Engineer: The target is IF-1, a bacterial translation initiation factor. Its site spans a helical segment near the N-terminus and neighbouring strands and loops.

The target sequence is: MSKKDVIRARGEVTEVLPDSMYRVKLDNDHDALCVASGRMRKNFIRVVVGDRVVVEFSPYDLTRGRIVYRET

The starting antibody Fv is: VH: QVQLQQSGPRLVRPSQTLSLTCAISGDSDPDSINWWSWIRQSPSRGLEWLGRTIVRSRRRDDYAVSVKSRITVNPDTSRNQFTLQLNSVTPEDTALYYCARISISSSSFILAFQYWGQGTLVTVSS VL: QSALTQPASVSGSPGQSITISCTGTSSNIGGNNYVSWYQQHPDKAPKVLLYEVSKRPSGVSSRFSGSKSGNTASLTISGLQAEDQADYHCSSYDSSGLLVFGGGTKLTVL

In silico complex, binder last:
């Protein structure tokens, strides 16, 4: 996935699910089903309910987002 | 403001290819992602999603398993159109055919078909 | 056959509430919240009533509400009116990101 061909949005984590899945309420009101990025998993970055995150979507699969960044 | 206008033949013989065109007008957001789809409707099966084309830096097409061996959805960006081609039709392909669109941006994210063509009833018979 | 199961028909009187079910599997209805409902009057294209289980687009009456439990989504129409007489279709995404529809429900307002 190249950076140039994604939709990026910000939101708040509303639910932590099994298998590194998450629900994120985006600022555009979309409730996205998301996975943590490989980088976040490799670095053991824990995501919890209430965290502000950045999510990316592939134009070719808009049904799943990827959490790429946890904002501090 | 977005309008989808369909055209194409309404009678197709068995074993031939069904071809329909969907022309798009009034699109005002060039940065949105558009999933251009074909959906058909029959009394016995209701609505049936057939497939879509997605044109960004690359092209990706996704098709329902039931038709993927026979279907092509082709974009024609120069004419602001996209087409359905369904090969080797049988009477089971008789249906009301719709083109439809899902459009997504960072400010509007609705994974539902908000834009539909007027429908084309295609009869497959000899 | 339709991937999602809806009752073929439902009826109600003006002012009543009715509910239309849409049952799938864990790979579609049960696996995500991308459930939509469409209203279709005769000779018209479908129109989005609800998306993401329960969200209403601008211009859709609050009489339409939605919910989901397990593999079943539900559309509830309260305060039934004559113009609600139409066909109703549910849709979902499967685990591969492809769309599936229900068989449709004809609502008759008595």
């Amino acid at each position: 996935m190249s950076k140039k061909d994604v939709i990026r949005a910000r939101g708040e984590v509303t639910e932590v699910l099994p298998d590194s899945m998450y629900r994120v309420k985006l600022d555009n009101d979309h409730d996205a089903l998301c996975v943590a990025s490989g980088r976040m998993r490799k670095n053991f970055i824990r995501v919890v309910v209430g965290d502000r995150v950045v999510v990316e979507f592939s134009p070719y699969d808009l049904t799943r987002g990827r959490i790429v960044y946890r904002e501090t | 403001q977005v309008q989808l206008q369909q055209s194409g033949p309404r009678l197709v013989r068995p074993s031939q290819t069904l071809s329909l065109t969907c022309a798009i007008s009034g699109d005002s957001d060039p940065d949105s992602i558009n999933w251009w789809s074909w959906i058909r409707q029959s009394p016995s099966r209701g609505l049936e999603w057939l497939g879509r084309t997605i044109v960004r830096s690359r092209r990706r097409d996704d098709y329902a398993v039931s038709v993927k061996s026979r279907i092509t959805v082709n974009p024609d960006t120069s004419r602001n159109q996209f087409t359905l081609q369904l090969n080797s039709v049988t009477p089971e392909d008789t249906a009301l055919y719709y083109c439809a669109r899902i459009s997504i941006s960072s400010s509007s994210f609705i994974l539902a078909f908000q834009y539909w063509g007027q429908g084309t009833l295609v009869t497959v018979s000899s | 056959q339709s991937a999602l199961t809806q009752p073929a028909s439902v009826s109600g009187s003006p002012g009543q509430s009715i509910t239309i079910s849409c049952t799938g599997t864990s790979s579609n209805i049960g696996g995500n919240n991308y459930v939509s409902w469409y209203q279709q009057h005769p000779d018209k294209a479908p129109k989005v009533l609800l998306y993401e289980v329960s969200k209403r687009p601008s211009g859709v009456s609050s009489r339409f509400s939605g919910s989901k439990s397990g593999n079943t989504a539900s559309l509830t129409i309260s305060g039934l009116q004559a113009e609600d007489q139409a066909d109703y279709h549910c849709s979902s995404y499967d685990s591969s990101g492809l769309l599936v529809f229900g068989g449709g429900t004809k609502l008759t307002v008595l």

Analyst: Every structure and outcome here reflects a computational prediction, not an experiment. Binder residues are marked HC or LC for heavy or light chain, and unmarked residues are the target's. Numbering is sequential along each chain. Each step is compared with the template, the best design so far.

Engineer: What happens with HC I104Y in CDR-H3 plus LC Y34Q in CDR-L1?

Analyst: The pair ranks worse. HC Tyr104 meets Ile7 and Leu62 as isoleucine does. LC Gln34 only grazes His30, giving up tyrosine's packing against His30 and Thr63 and its hydrogen bonds to the Leu33 and Thr63 backbone. Neither replacement is isolated.

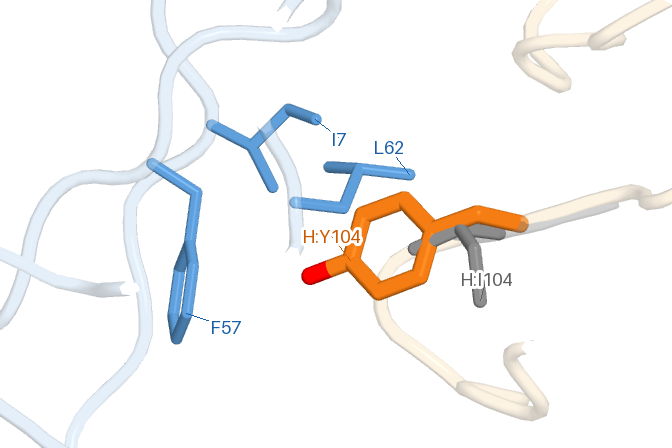
HC I104Y, with the old side chain gray, the new one orange, and target Ile7, Phe57 and Leu62 blue. Dashes in these pictures mark polar contacts in a single prediction; only those that persist from model to model count as bonds in the text.

Engineer: And HC F109E, in CDR-H3?

Analyst: It is predicted to bind far worse. HC Phe109 nestles against His30, Phe57 and Leu62, whereas the variant cannot be placed reliably. Burying a charge in that largely nonpolar patch is probably costly.

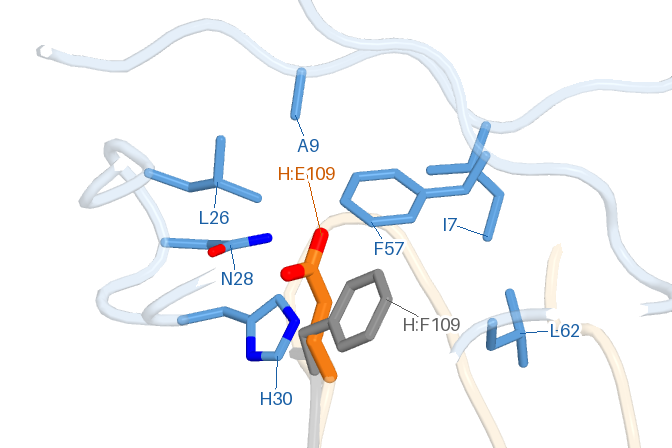
HC F109E overlaid on the template's pose, near target His30, Phe57 and Leu62.

Engineer: How does HC I54L in CDR-H2 fare?

Analyst: Its rank is about the same, so the template stays. Leucine keeps the Tyr60 contact and adds Pro59, with mixed gains and losses elsewhere. Either aliphatic side chain seems to suit this loop.

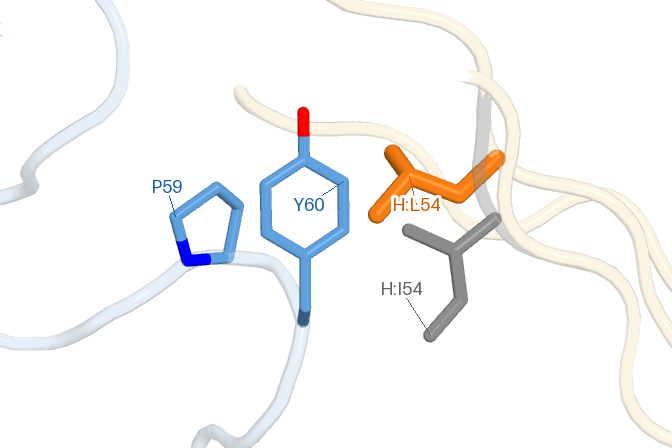
HC I54L beside target Pro59 and Tyr60.

Engineer: What about HC R58K, in the same CDR?

Analyst: Predicted affinity is essentially unchanged, and arginine stays. Both residues hydrogen-bond to Tyr60 through their own backbone, which may explain the tolerance.

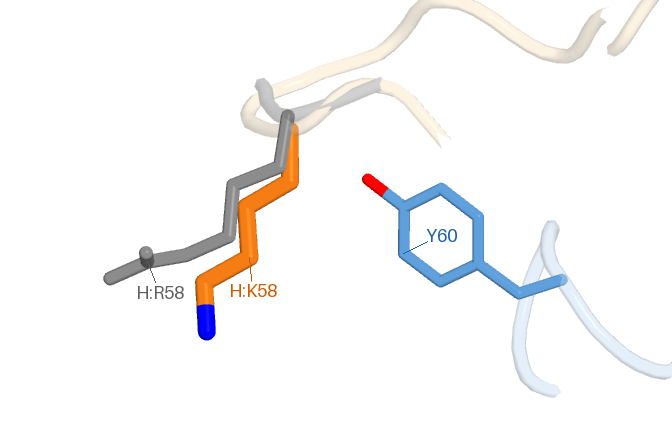
HC R58K beside target Tyr60.

Engineer: Suppose HC F109L comes with LC Y93N in CDR-L3?

Analyst: That ranks worse. HC Leu109 retains His30 and Phe57 but trades Leu62 for Asn28, while LC Asn93 loses tyrosine's contact with Thr63. Smaller side chains may cover that loop less well, though either could be responsible.

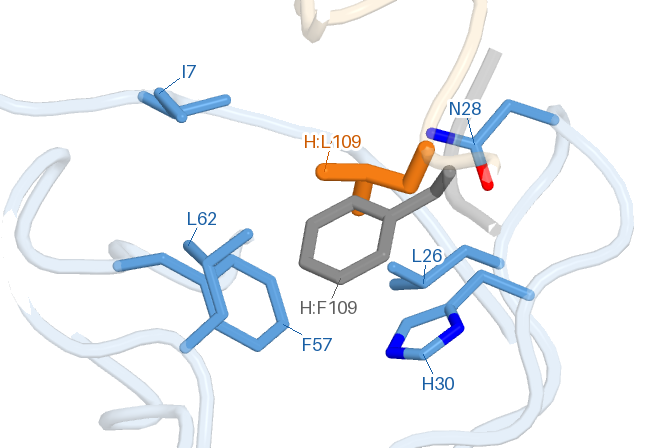
HC F109L among target Asn28, His30, Phe57 and Leu62.

Engineer: What comes of HC I33W in CDR-H1, LC E52H and K55H in CDR-L2, and LC Y93H?

Analyst: Predicted affinity is lower. The CDR-L2 histidines forfeit hydrogen bonds to Asp29, His30 and Asp31, plus the salt bridge from LC Lys55 to Asp31. LC His93 lets go of Thr63. The bulkier HC Trp33 reaches Asp5 and Tyr60 but leaves Leu62, and HC Arg56 loses its salt bridge to Asp5. The lost polar pairings plausibly contribute.

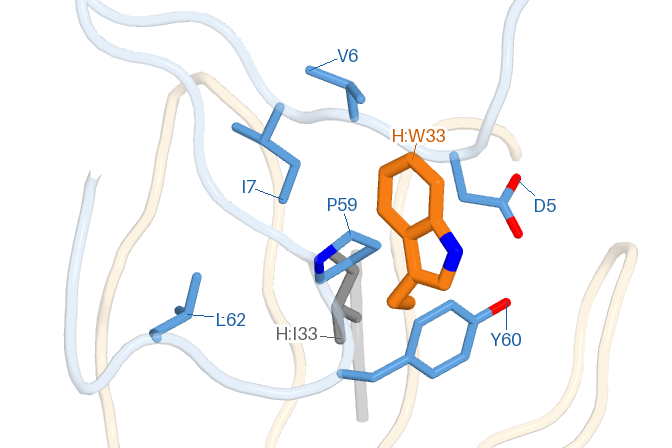
HC I33W near target Asp5, Ile7, Pro59, Tyr60 and Leu62.

Engineer: And HC S57D in CDR-H2 and HC L111Q in CDR-H3, with LC S95I and G97V in CDR-L3?

Analyst: This step ranks far worse, and no dependable binding arrangement emerges. In the template, HC Ser57 hydrogen-bonds to Asp5, HC Leu111 lies against Leu62 and Thr63, and the LC positions hardly engage. Repulsion from Asp5 or lost hydrophobic packing could be the cause.

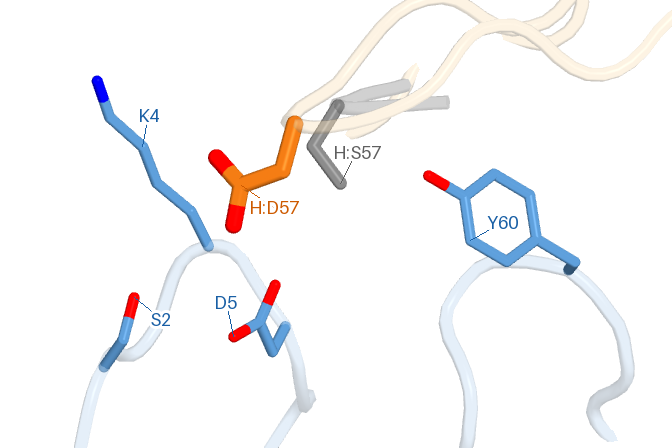
HC S57D with target Lys4, Asp5 and Tyr60.

Engineer: What does LC E52D do alone?

Analyst: It is predicted to bind better and becomes the template. Aspartate keeps the hydrogen bonds to His30 and the Asp31 backbone. It gives up packing against His30, but its charge no longer sits close to Asp31's, so the shorter acid may ease repulsion.

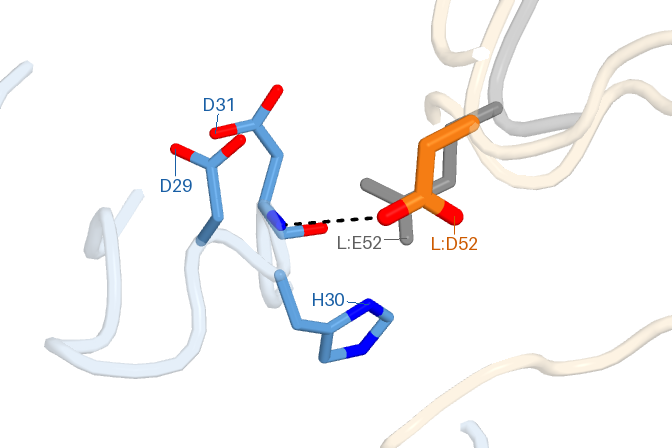
LC E52D beside target Asp29, His30 and Asp31.

Engineer: How about LC Y34F?

Analyst: Predicted affinity is far lower. The ring still meets His30 and Thr63, but the Ala32 contact goes, as do the hydrogen bonds to the Leu33 and Thr63 backbone. Perhaps a ring without its hydroxyl covers those polar groups without satisfying them.

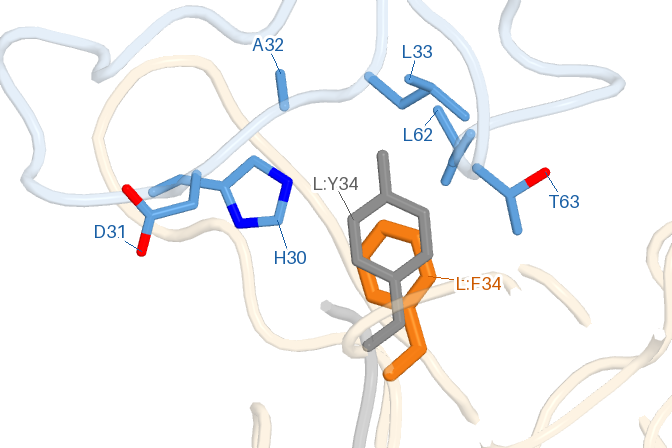
LC Y34F near target His30, Ala32, Leu33 and Thr63.

Engineer: And LC Y34F together with HC S107A in CDR-H3?

Analyst: Together they rank worse than the template. LC Phe34 loses the same contacts, while HC residue 107 just brushes Asn28 as either serine or alanine. The contacts don't clearly explain the smaller drop.

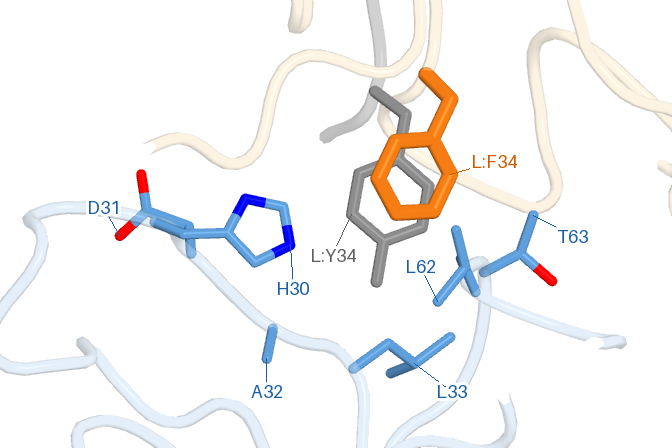
LC Y34F with target His30, Leu33, Leu62 and Thr63.

Engineer: What follows from LC D52N?

Analyst: The design is predicted to bind far worse. Asparagine keeps the His30 hydrogen bond but loses the one to the Asp31 backbone. Since size hardly changes, the carboxylate seems to matter, probably as a stronger hydrogen-bond acceptor.

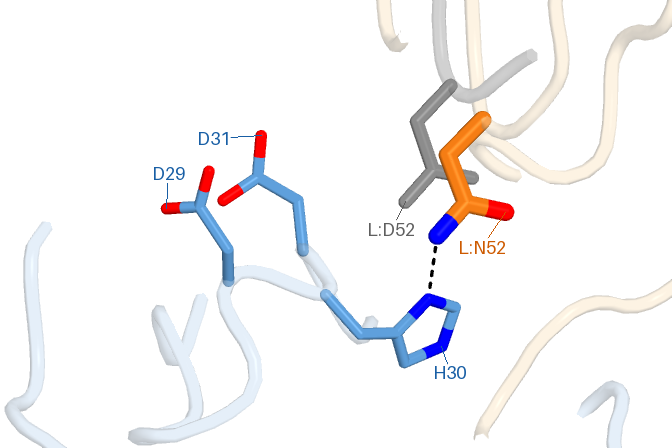
LC D52N beside target Asp29, His30 and Asp31.

Engineer: Where does LC Y34L land?

Analyst: It ranks about level, and the template stays. Of tyrosine's contacts, leucine keeps only the packing against Thr63, so those backbone hydrogen bonds are dispensable. A smaller side chain might let water reach the backbone, but the contacts don't establish why it fares better than phenylalanine.

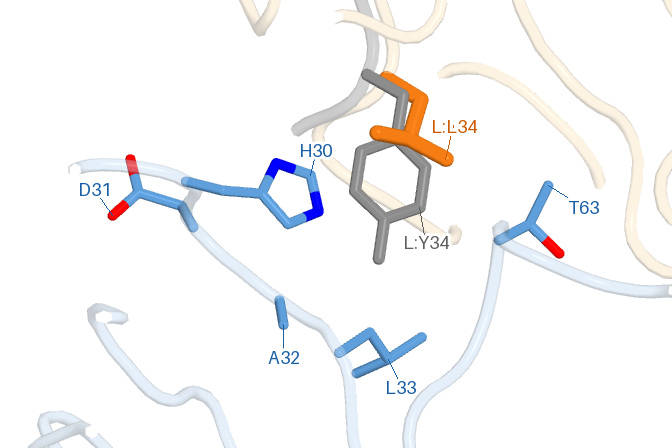
LC Y34L near target His30, Ala32, Leu33 and Thr63.

Engineer: What about HC S107A and L111F with LC Y34F and D52E?

Analyst: Predicted affinity is higher, and all four enter the template. HC Phe111 contacts just Leu62, where leucine also meets His30 and Thr63. LC Phe34 again lacks the backbone hydrogen bonds but now reaches Leu62. LC Glu52 regains its packing against His30 and its closeness to Asp31's charge, and HC Ala107 still skims Asn28. The other three choices fare worse in earlier comparisons, so HC Phe111 may compensate by helping enclose Leu62 with rings, although it is not tested alone.

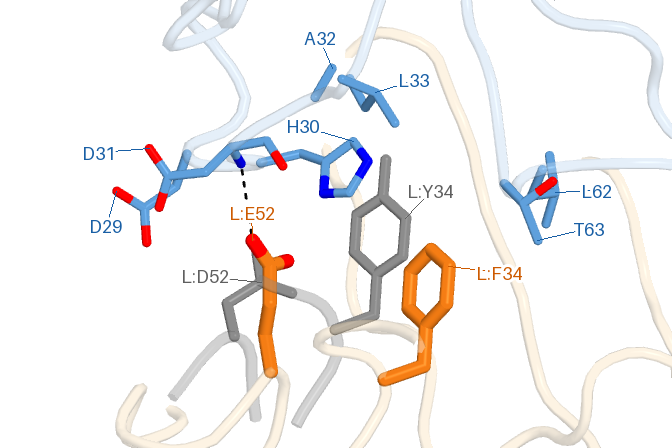
LC Y34F and D52E with target His30, Asp31, Leu62 and Thr63.

Engineer: And HC W36D in CDR-H1 with LC L99D in CDR-L3?

Analyst: The pair ranks better and is carried forward. Both put acids in place of hydrophobic residues, with no persistent target contact before or after. HC Trp35 gains packing against Tyr60, and HC Arg60 a hydrogen bond to Tyr60's backbone. The effect may be indirect, and neither replacement can be credited alone.

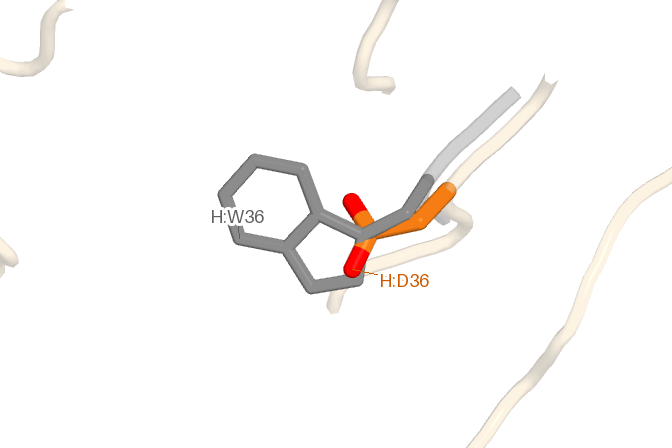
HC W36D, with no target residue close enough to draw.

Engineer: How do HC D31A and I33M in CDR-H1, HC R56G in CDR-H2 and HC S105A in CDR-H3 fare?

Analyst: They rank far worse. HC Met33 preserves the Ile7 and Pro59 contacts, and both alanines are peripheral. HC Gly56 loses arginine's packing against Pro59 and Tyr60 and may loosen its loop, making it a plausible but unproven cause.

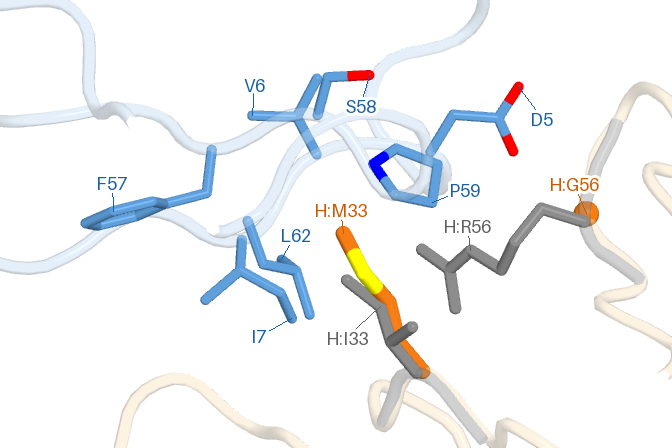
HC I33M and R56G near target Asp5, Ile7, Pro59 and Leu62.

Engineer: What happens with HC A107Q and LC E52S?

Analyst: That design is predicted to bind worse. HC Gln107 still only grazes Asn28, while LC Ser52 loses glutamate's contacts with His30 and the Asp31 backbone. Losing the acid probably outweighs a new salt bridge from LC Lys55 to Asp29.

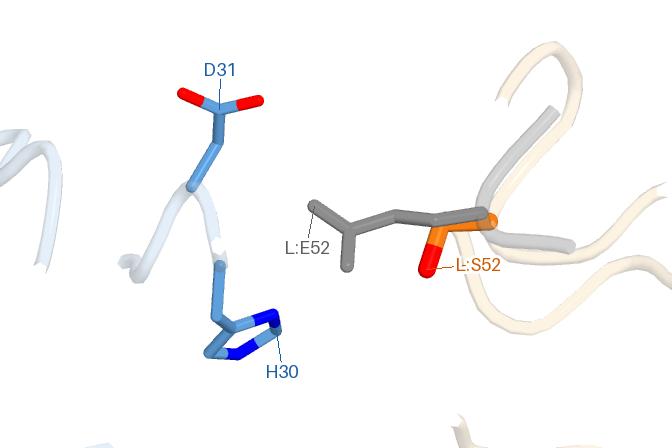
LC E52S beside target His30 and Asp31.

Engineer: Which design ranks best overall?

Analyst: The one carrying HC W36D, S107A and L111F with LC Y34F and L99D, with LC Glu52 restored. It ranks far better than the start, and its interface is predicted with confidence.

Its sequence is: VH: QVQLQQSGPRLVRPSQTLSLTCAISGDSDPDSINWDSWIRQSPSRGLEWLGRTIVRSRRRDDYAVSVKSRITVNPDTSRNQFTLQLNSVTPEDTALYYCARISISSASFIFAFQYWGQGTLVTVSS VL: QSALTQPASVSGSPGQSITISCTGTSSNIGGNNFVSWYQQHPDKAPKVLLYEVSKRPSGVSSRFSGSKSGNTASLTISGLQAEDQADYHCSSYDSSGLDVFGGGTKLTVL

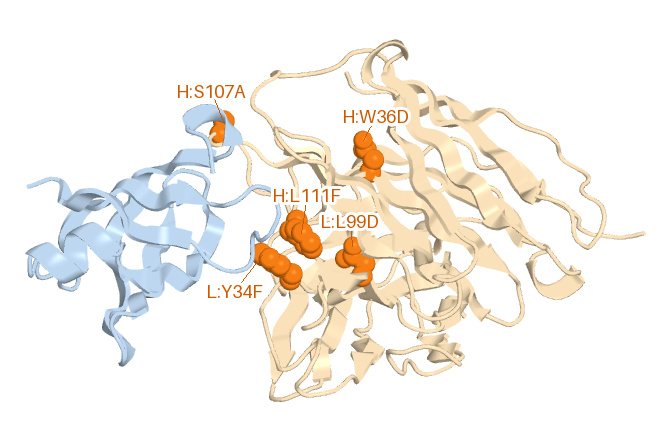
The whole final complex, with the target pale blue, the binder pale orange, and side chains that differ from the start as orange spheres.

Engineer: So what does this target want from a binder?

Analyst: The predictions favor hydrophobic cover around Leu62: aromatic HC Phe109, which also meets His30 and Phe57, plus HC Ile104 and the pairing of HC Phe111 with LC Phe34. LC Tyr93 rests against Thr63. Around Pro59 and Tyr60, they favor substantial side chains, supplied by HC Ile33, Trp35, Ile54 and Arg56, with the small, polar HC Ser57 bonding to Asp5. Along His30 and Asp31, they favor an acid at LC 52, accompanied by the positive LC Lys55.

They disfavor an acid at HC 109, neutralizing LC 52, and LC Y34F alone. Combined replacements also suggest caution with glycine at HC 56, an acid at HC 57 and a polar residue at HC 111. Context matters, since a replacement that lowers predicted affinity alone can still belong to the best combination.